Researcher: The target is a Crp/Fnr family transcriptional regulator from Hyphomicrobiales.

Target sequence: MSLDDDIAFFRQVPLFAALDKEAVRILAIGAETRSFQSGSILFYAGELADGGYIVLEGSLSLESGTYAEDKGRVVGPGTLIGELAMLTDMVWQFTAVAREPVTVVRVTRNLFRKMLEGYPAAAVALRDLFAKRLDGWQGELNAVKKMMEKGSR

Starting minibinder: SDEDIIEKLYVIITSLLNNKKLSEEQQQILNELLEEAKKIEDDDPDPDSSIIAIIVALVVALKIMEDV

Predicted structure:
């Protein structure tokens, strides 16, 4: 209910935990809460994504639509969906369906960029976080490369 | 540092461009990203605006890696 409670909720998300309190406050003030009934579709795979969602209450099914087991992943409170969509143009890779009444918090790309422009320390923290992830991918690429060089093609 | 991160971007982008699984659109995006990284390295009149461009470049690279 309070802004402090909203900030604490946001900081449960690993991405936002890397940001200082002042940056998170900007997100909490500008974010939009939305509620959906059971069975409602928040977005379809292939639609343009202009931001992320954080599940506040309830749960969503993230469905690729490919198989009989396409109940997909179920995500609940504290989950951020569309982390990269807050920063760059992309399309949803999956359809999000409310499995039960769900409340989400929407953080648009415009809001997130505004926060980064206003808080250089937050931008530095985020740069370092994503650079660290890229380092992980670089290590995996090198390992796969070595395996391919040893093995038959 | 920003220079170290730009170098990592260059290495990752060139590695991805050698990947046969990329669509023509993904290749175009990566080539544009490579050009942007070179511009950031050569011209940095405002550290704050450069850092956001670096973040977006990192995110675009990560997005393409997820798709591959």
């Amino acid at each position: 209910m309070s802004l402090d409670d909203d900030i604490a909720f946001f900081r449960q998300v690993p991405l936002f935990a890397a940001l200082d309190k002042e940056a998170v406050r900007i997100l909490a003030i500008g974010a939009e809460t939305r509620s959906f009934q059971s069975g409602s579709i928040l977005f379809y795979a292939g639609e343009l994504a202009d931001g992320g969602y954080i599940v506040l209450e309830g749960s969503l099914s993230l469905e690729s639509g490919t198989y009989a087991e396409d109940k997909g992943r179920v995500v609940g409170p504290g989950t951020l969906i569309g982390e990269l969509a807050m920063l760059t143009d992309m399309v949803w890779q999956f359809t999000a369906v409310a499995r039960e009444p769900v409340t989400v918090v929407r953080v648009t790309r415009n809001l997130f960029r505004k926060m980064l422009e206003g808080y250089p320390a937050a931008a530095v923290a985020l740069r370092d976080l994503f650079a660290k992830r890229l380092d992980g991918w670089q290590g995996e690429l090198n390992a796969v490369k070595k395996m391919m060089e040893k093995g038959s093609r | 540092s920003d220079e170290d991160i730009i170098e990592k971007l260059y290495v990752i982008i060139t590695s991805l461009l050698n990947n046969k699984k990329l669509s023509e659109e993904q290749q175009q995006i990566l080539n544009e990203l490579l050009e942007e990284a070179k511009k950031i390295e050569d011209d940095d009149p405002d550290p704050d605006s450069s850092i956001i461009a670096i973040i977006v470049a990192l995110v675009v690279a990560l997005k393409i890696m997820e798709d591959v």

All structures and binding outcomes here come from computation, not measurement.

The first candidate is D67Y, in binder helix 3, where the aspartate grazes target Q93. How does it fare?

Modeller: It is predicted to bind worse, so the starting design remains the current lead. No reliable pose emerges, and so faint an original contact doesn't explain the loss.

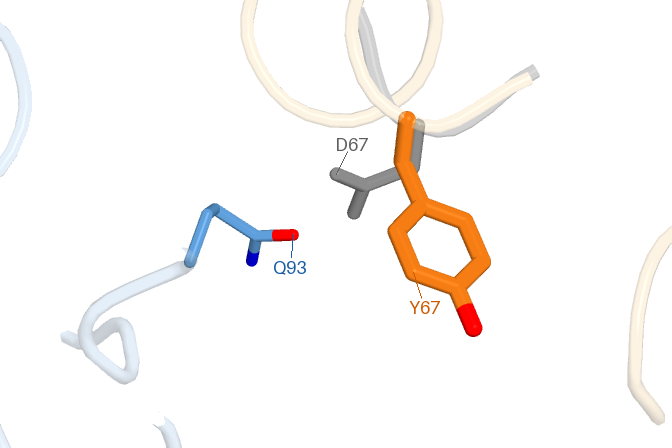
D67Y overlaid on the earlier pose near Q93, with the old side chain gray, the new one orange and target residues blue. These views use one predicted model apiece and draw its polar contacts as dashes; some don't hold up in repeat predictions, and the text doesn't count them.

Researcher: What about N31R, in helix 2? The asparagine has no lasting target contact.

Modeller: Predicted binding is essentially unchanged, and the edit isn't kept. Arginine finds no steady partner either.

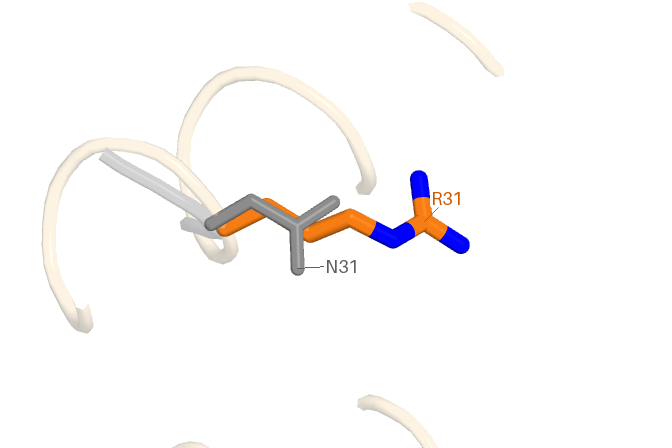
N31R, with no target residue near enough to draw.

Researcher: Next come L9Y and L58K. In helix 1, L9 touches target L134, while L58 in helix 3 meets target R127, F130 and A131.

Modeller: The pair is strongly disfavored by the calculation and yields no trustworthy pose. Lysine may sit poorly between a nonpolar patch and a positive arginine, though the bulky tyrosine could also be responsible.

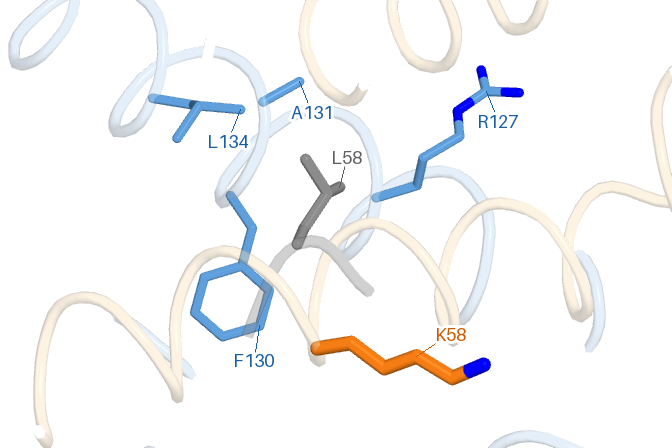
L58K overlaid on the earlier pose near R127, F130, A131 and L134.

Researcher: And I12V, D48G, L58Y and V59T? I12 contacts target L134 and Q138, D48 has no steady partner, L58 lies against target F130 and its neighbors, and V59 meets target L84, L87, T88 and F130.

Modeller: This candidate is predicted to bind far worse, with its placement uncertain. Two new hydroxyls on a largely hydrophobic face could be costly, but no single edit can be blamed.

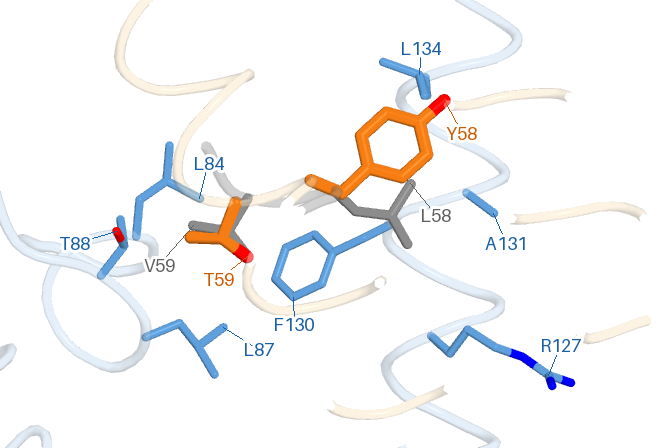
L58Y and V59T overlaid on the earlier pose near L84, L87 and F130.

Researcher: Consider D2S with M65L. D2 forms a salt bridge with target R127, and M65 touches target W137 and L141.

Modeller: Together they are computed to be favorable, giving a new current lead. S2 hydrogen-bonds to R127, so the salt bridge appears dispensable, and L65 rests against W137. Leucine's lower flexibility may help, though the credit can't be divided.

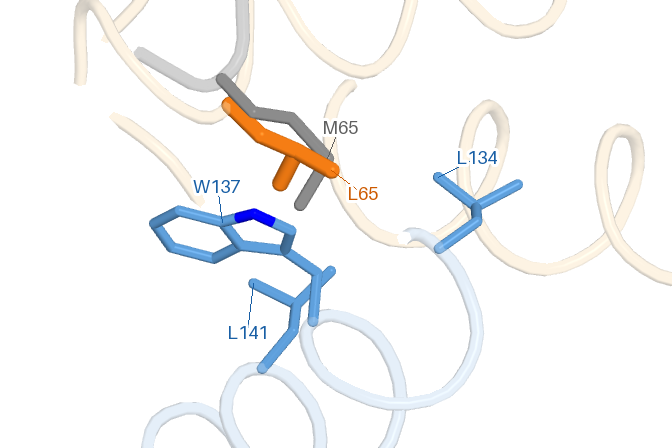
M65L beside L134, W137 and L141.

Researcher: What does V59A do alone? The valine sits against target L84, L87, T88 and F130.

Modeller: It is predicted to bind better and is carried forward. A59 keeps only F130, while binder V56 picks up L87 and T88. Binder L58 and K63 lose target A131 and M90, respectively. The smaller side chain may let helix 3 settle more comfortably.

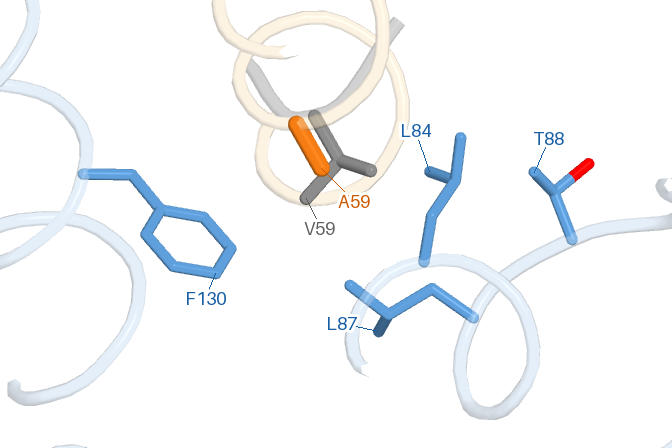
V59A among L84, L87, T88 and F130.

Researcher: Now take I12S, I51V, I52M and I55G. On the target, I12 touches L134 and Q138; I51 touches A123, V124 and R127; I52 touches L116 and E117; and I55 touches L87, A123, L126, R127 and F130.

Modeller: The set is computed to be highly unfavorable, and no dependable pose is found. Glycine removes a well-surrounded side chain and tends to weaken helices, a plausible cause among several.

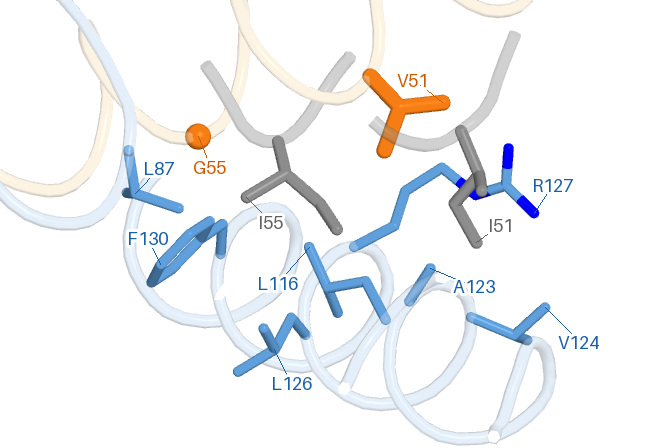
I55G and I51V near L87, A123, V124, R127 and F130.

Researcher: Suppose I12S and I51V come with V56I and L58M instead. V56 contacts target L87 and T88, and L58 contacts target R127 and F130.

Modeller: The calculation heavily disfavors that too. I56 keeps its partners, M58 adds A131, and binder E66 reaches target W137. However, S12 only skims L134 and Q138, and V51 loses V124, so thinner packing there may outweigh the gains.

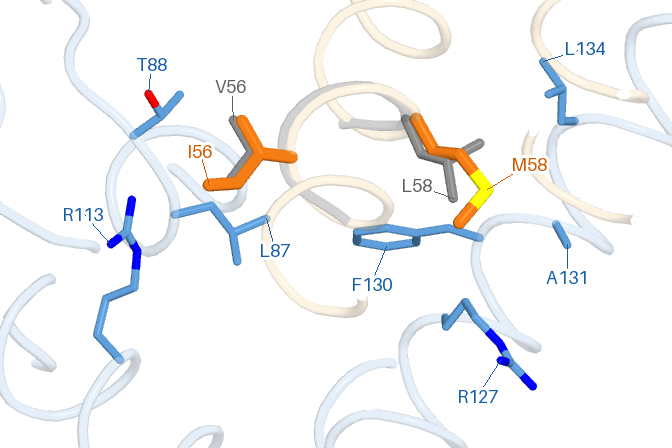
L58M and V56I near L87, T88, R127, F130 and A131.

Researcher: How about I12V, S15I and L62F? I12 meets target L134 and Q138, S15 brushes target L141, and L62 contacts target F130, R133 and L134.

Modeller: This candidate is favored by the calculation and becomes the current lead. V12 keeps both partners, I15 packs against L141, and F62 adds L84 and W137, although binder V56 loses its contacts. The ring probably fills that hydrophobic pocket more fully, but its contribution isn't isolated.

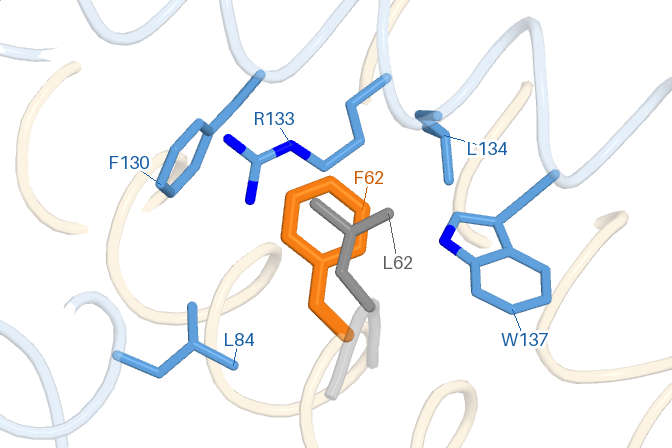
L62F amid L84, F130, R133, L134 and W137.

Researcher: Next are D48F and D67V. D48 now rests against target P120, and D67 is just within reach of target Q93.

Modeller: They are predicted to bind much worse, without a credible pose. These sparse contacts offer little explanation, though losing two negative charges might matter near an arginine-bearing surface.

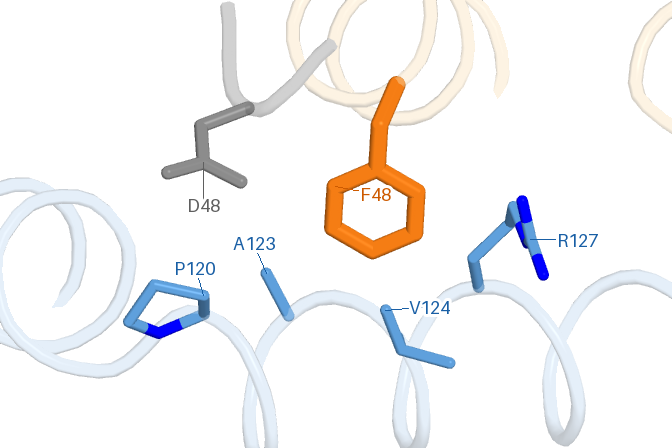
D48F overlaid on the earlier pose near P120, A123, V124 and R127.

Researcher: And V12S by itself? The valine packs against target L134 and Q138.

Modeller: That edit is computed to be very unfavorable. S12 retains L134 but loses Q138, and contacts shift elsewhere, with binder K8 leaving L134. The site seems to need a branched nonpolar side chain, which may partly explain both I12S results.

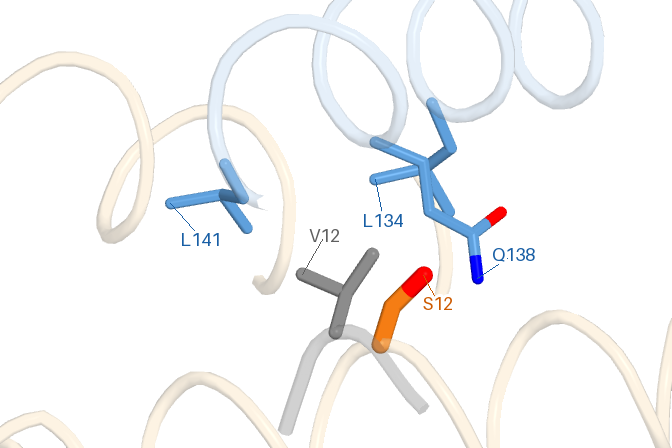
V12S beside L134, Q138 and L141.

Researcher: What of I5H, I52V, I54L and F62L? On the target, I5 meets R127 and A131, I52 meets R113, L116 and E117, I54 grazes R127, and F62 spans L84, F130, R133, L134 and W137.

Modeller: The combination is predicted to bind far worse. H5 keeps its partners and L54 packs against R127, but V52 only brushes R113 and L116, and L62 gives up L84 and W137. Shrinking those two side chains probably leaves gaps.

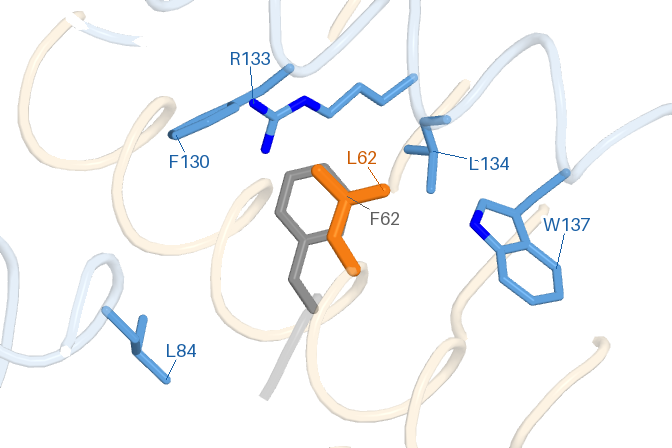
F62L near L84, F130, R133, L134 and W137.

Researcher: Take I51L, I55Q and L65T. I51 touches target A123, V124 and R127, I55 nestles among target residues including L87, L126 and F130, and L65 touches target W137 and L141.

Modeller: The calculation strongly disfavors them and can't place the binder with confidence. Glutamine and threonine bring polar groups to greasy sites, where shedding water would likely be costly, though their separate effects are unknown.

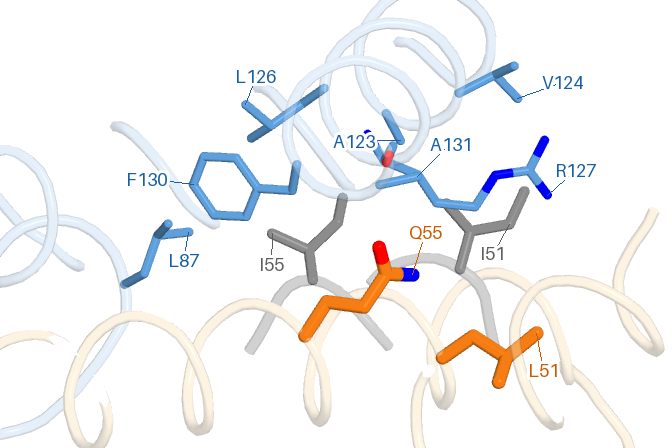
I55Q and I51L overlaid on the earlier pose near L87, A123, L126 and F130.

Researcher: What happens when V12S is paired with A57L? V12 contacts target L134 and Q138, while A57 has no regular target partner.

Modeller: The result is computed to be highly unfavorable. S12 again holds only L134, and L57 makes no lasting contact. Serine is the likely cause, since it produces a large drop on its own.

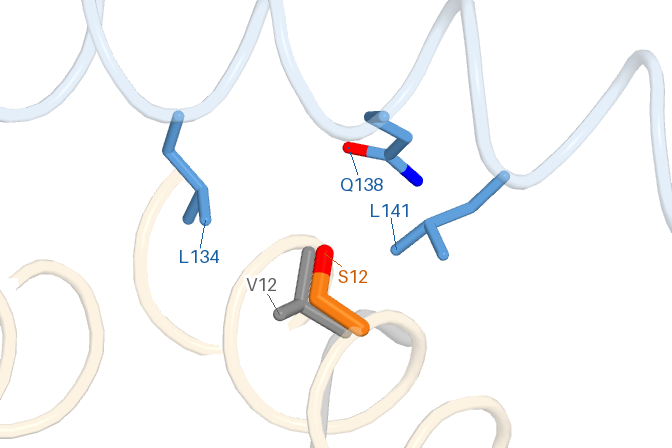
V12S near L134, Q138 and L141.

Researcher: Now V11D, N19Y, K20F and K63I. V11 touches target Q138, N19 skims target M148, and K20, in a loop, has no steady partner. K63 contacts target M90 and hydrogen-bonds to the backbone of target D89.

Modeller: This candidate is predicted to bind better and takes over as the current lead. D11 hydrogen-bonds to Q138. Y19 packs against K145 and M148 and hydrogen-bonds to E149, F20 covers L141 and V144, and I63 meets L84 and M90. Extending the interface along the target's last helix plausibly helps, but the edits share the credit.

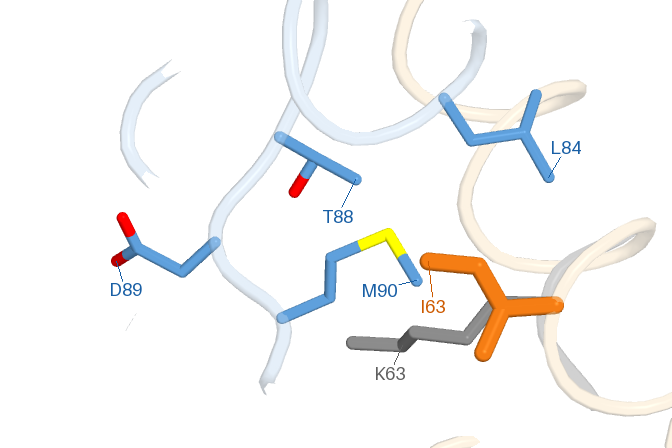
K63I near L84, T88, D89 and M90.

Researcher: And I54Q? The isoleucine lies against target R127.

Modeller: It is predicted to bind much worse and is dropped. No reliable pose results. One contact hardly explains so large a loss, but isoleucine may shield the arginine's nonpolar stem or support the binder's own core.

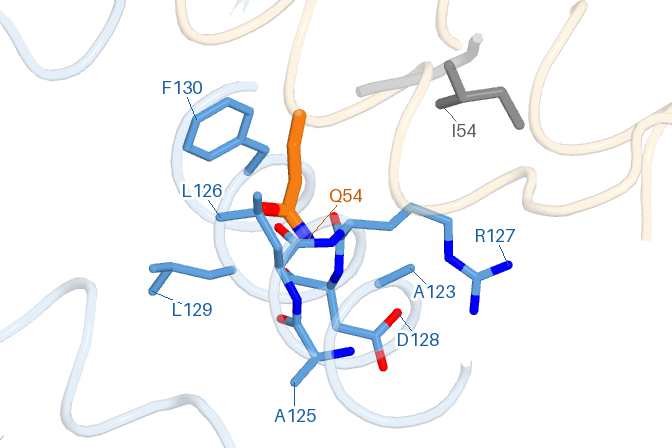
I54Q overlaid on the earlier pose near A123, L126, R127 and F130.

Researcher: Which design is best overall?

Modeller: The current lead, carrying D2S, V11D, I12V, S15I, N19Y, K20F, V59A, L62F, K63I and M65L. It is predicted to bind far better than the start, with a confidently modelled interface.

Final sequence: SSEDIIEKLYDVITILLNYFKLSEEQQQILNELLEEAKKIEDDDPDPDSSIIAIIVALAVAFIILEDV

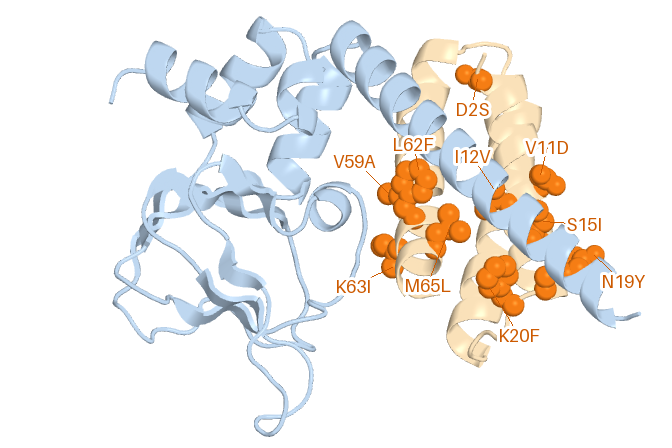
The final complex, with the target pale blue, the binder pale orange and side chains that differ from the start as orange spheres.

Researcher: What does this target want from a binder?

Modeller: The predictions favor a largely hydrophobic face across helices 1 and 3. Binder I51, I52, I54, I55 and L58 cover the target from L116 to L134, with a small alanine at 59, an aromatic at 62 and aliphatic side chains at 63 and 65. In helix 1, position 12 needs a branched nonpolar residue against target L134 and Q138, while I15, Y19 and F20 extend coverage over target L141 to M148. Polar contacts fit at the edges, where binder S2, K8, D11 and Y19 pair with target R127, D135, Q138 and E149, respectively.

The clearest things to avoid are serine at 12, glutamine at 54 and tyrosine at 67, each disfavored alone. Combined edits also argue, less conclusively, against polar residues or glycine at 55, replacing L58, and shrinking I52 or F62.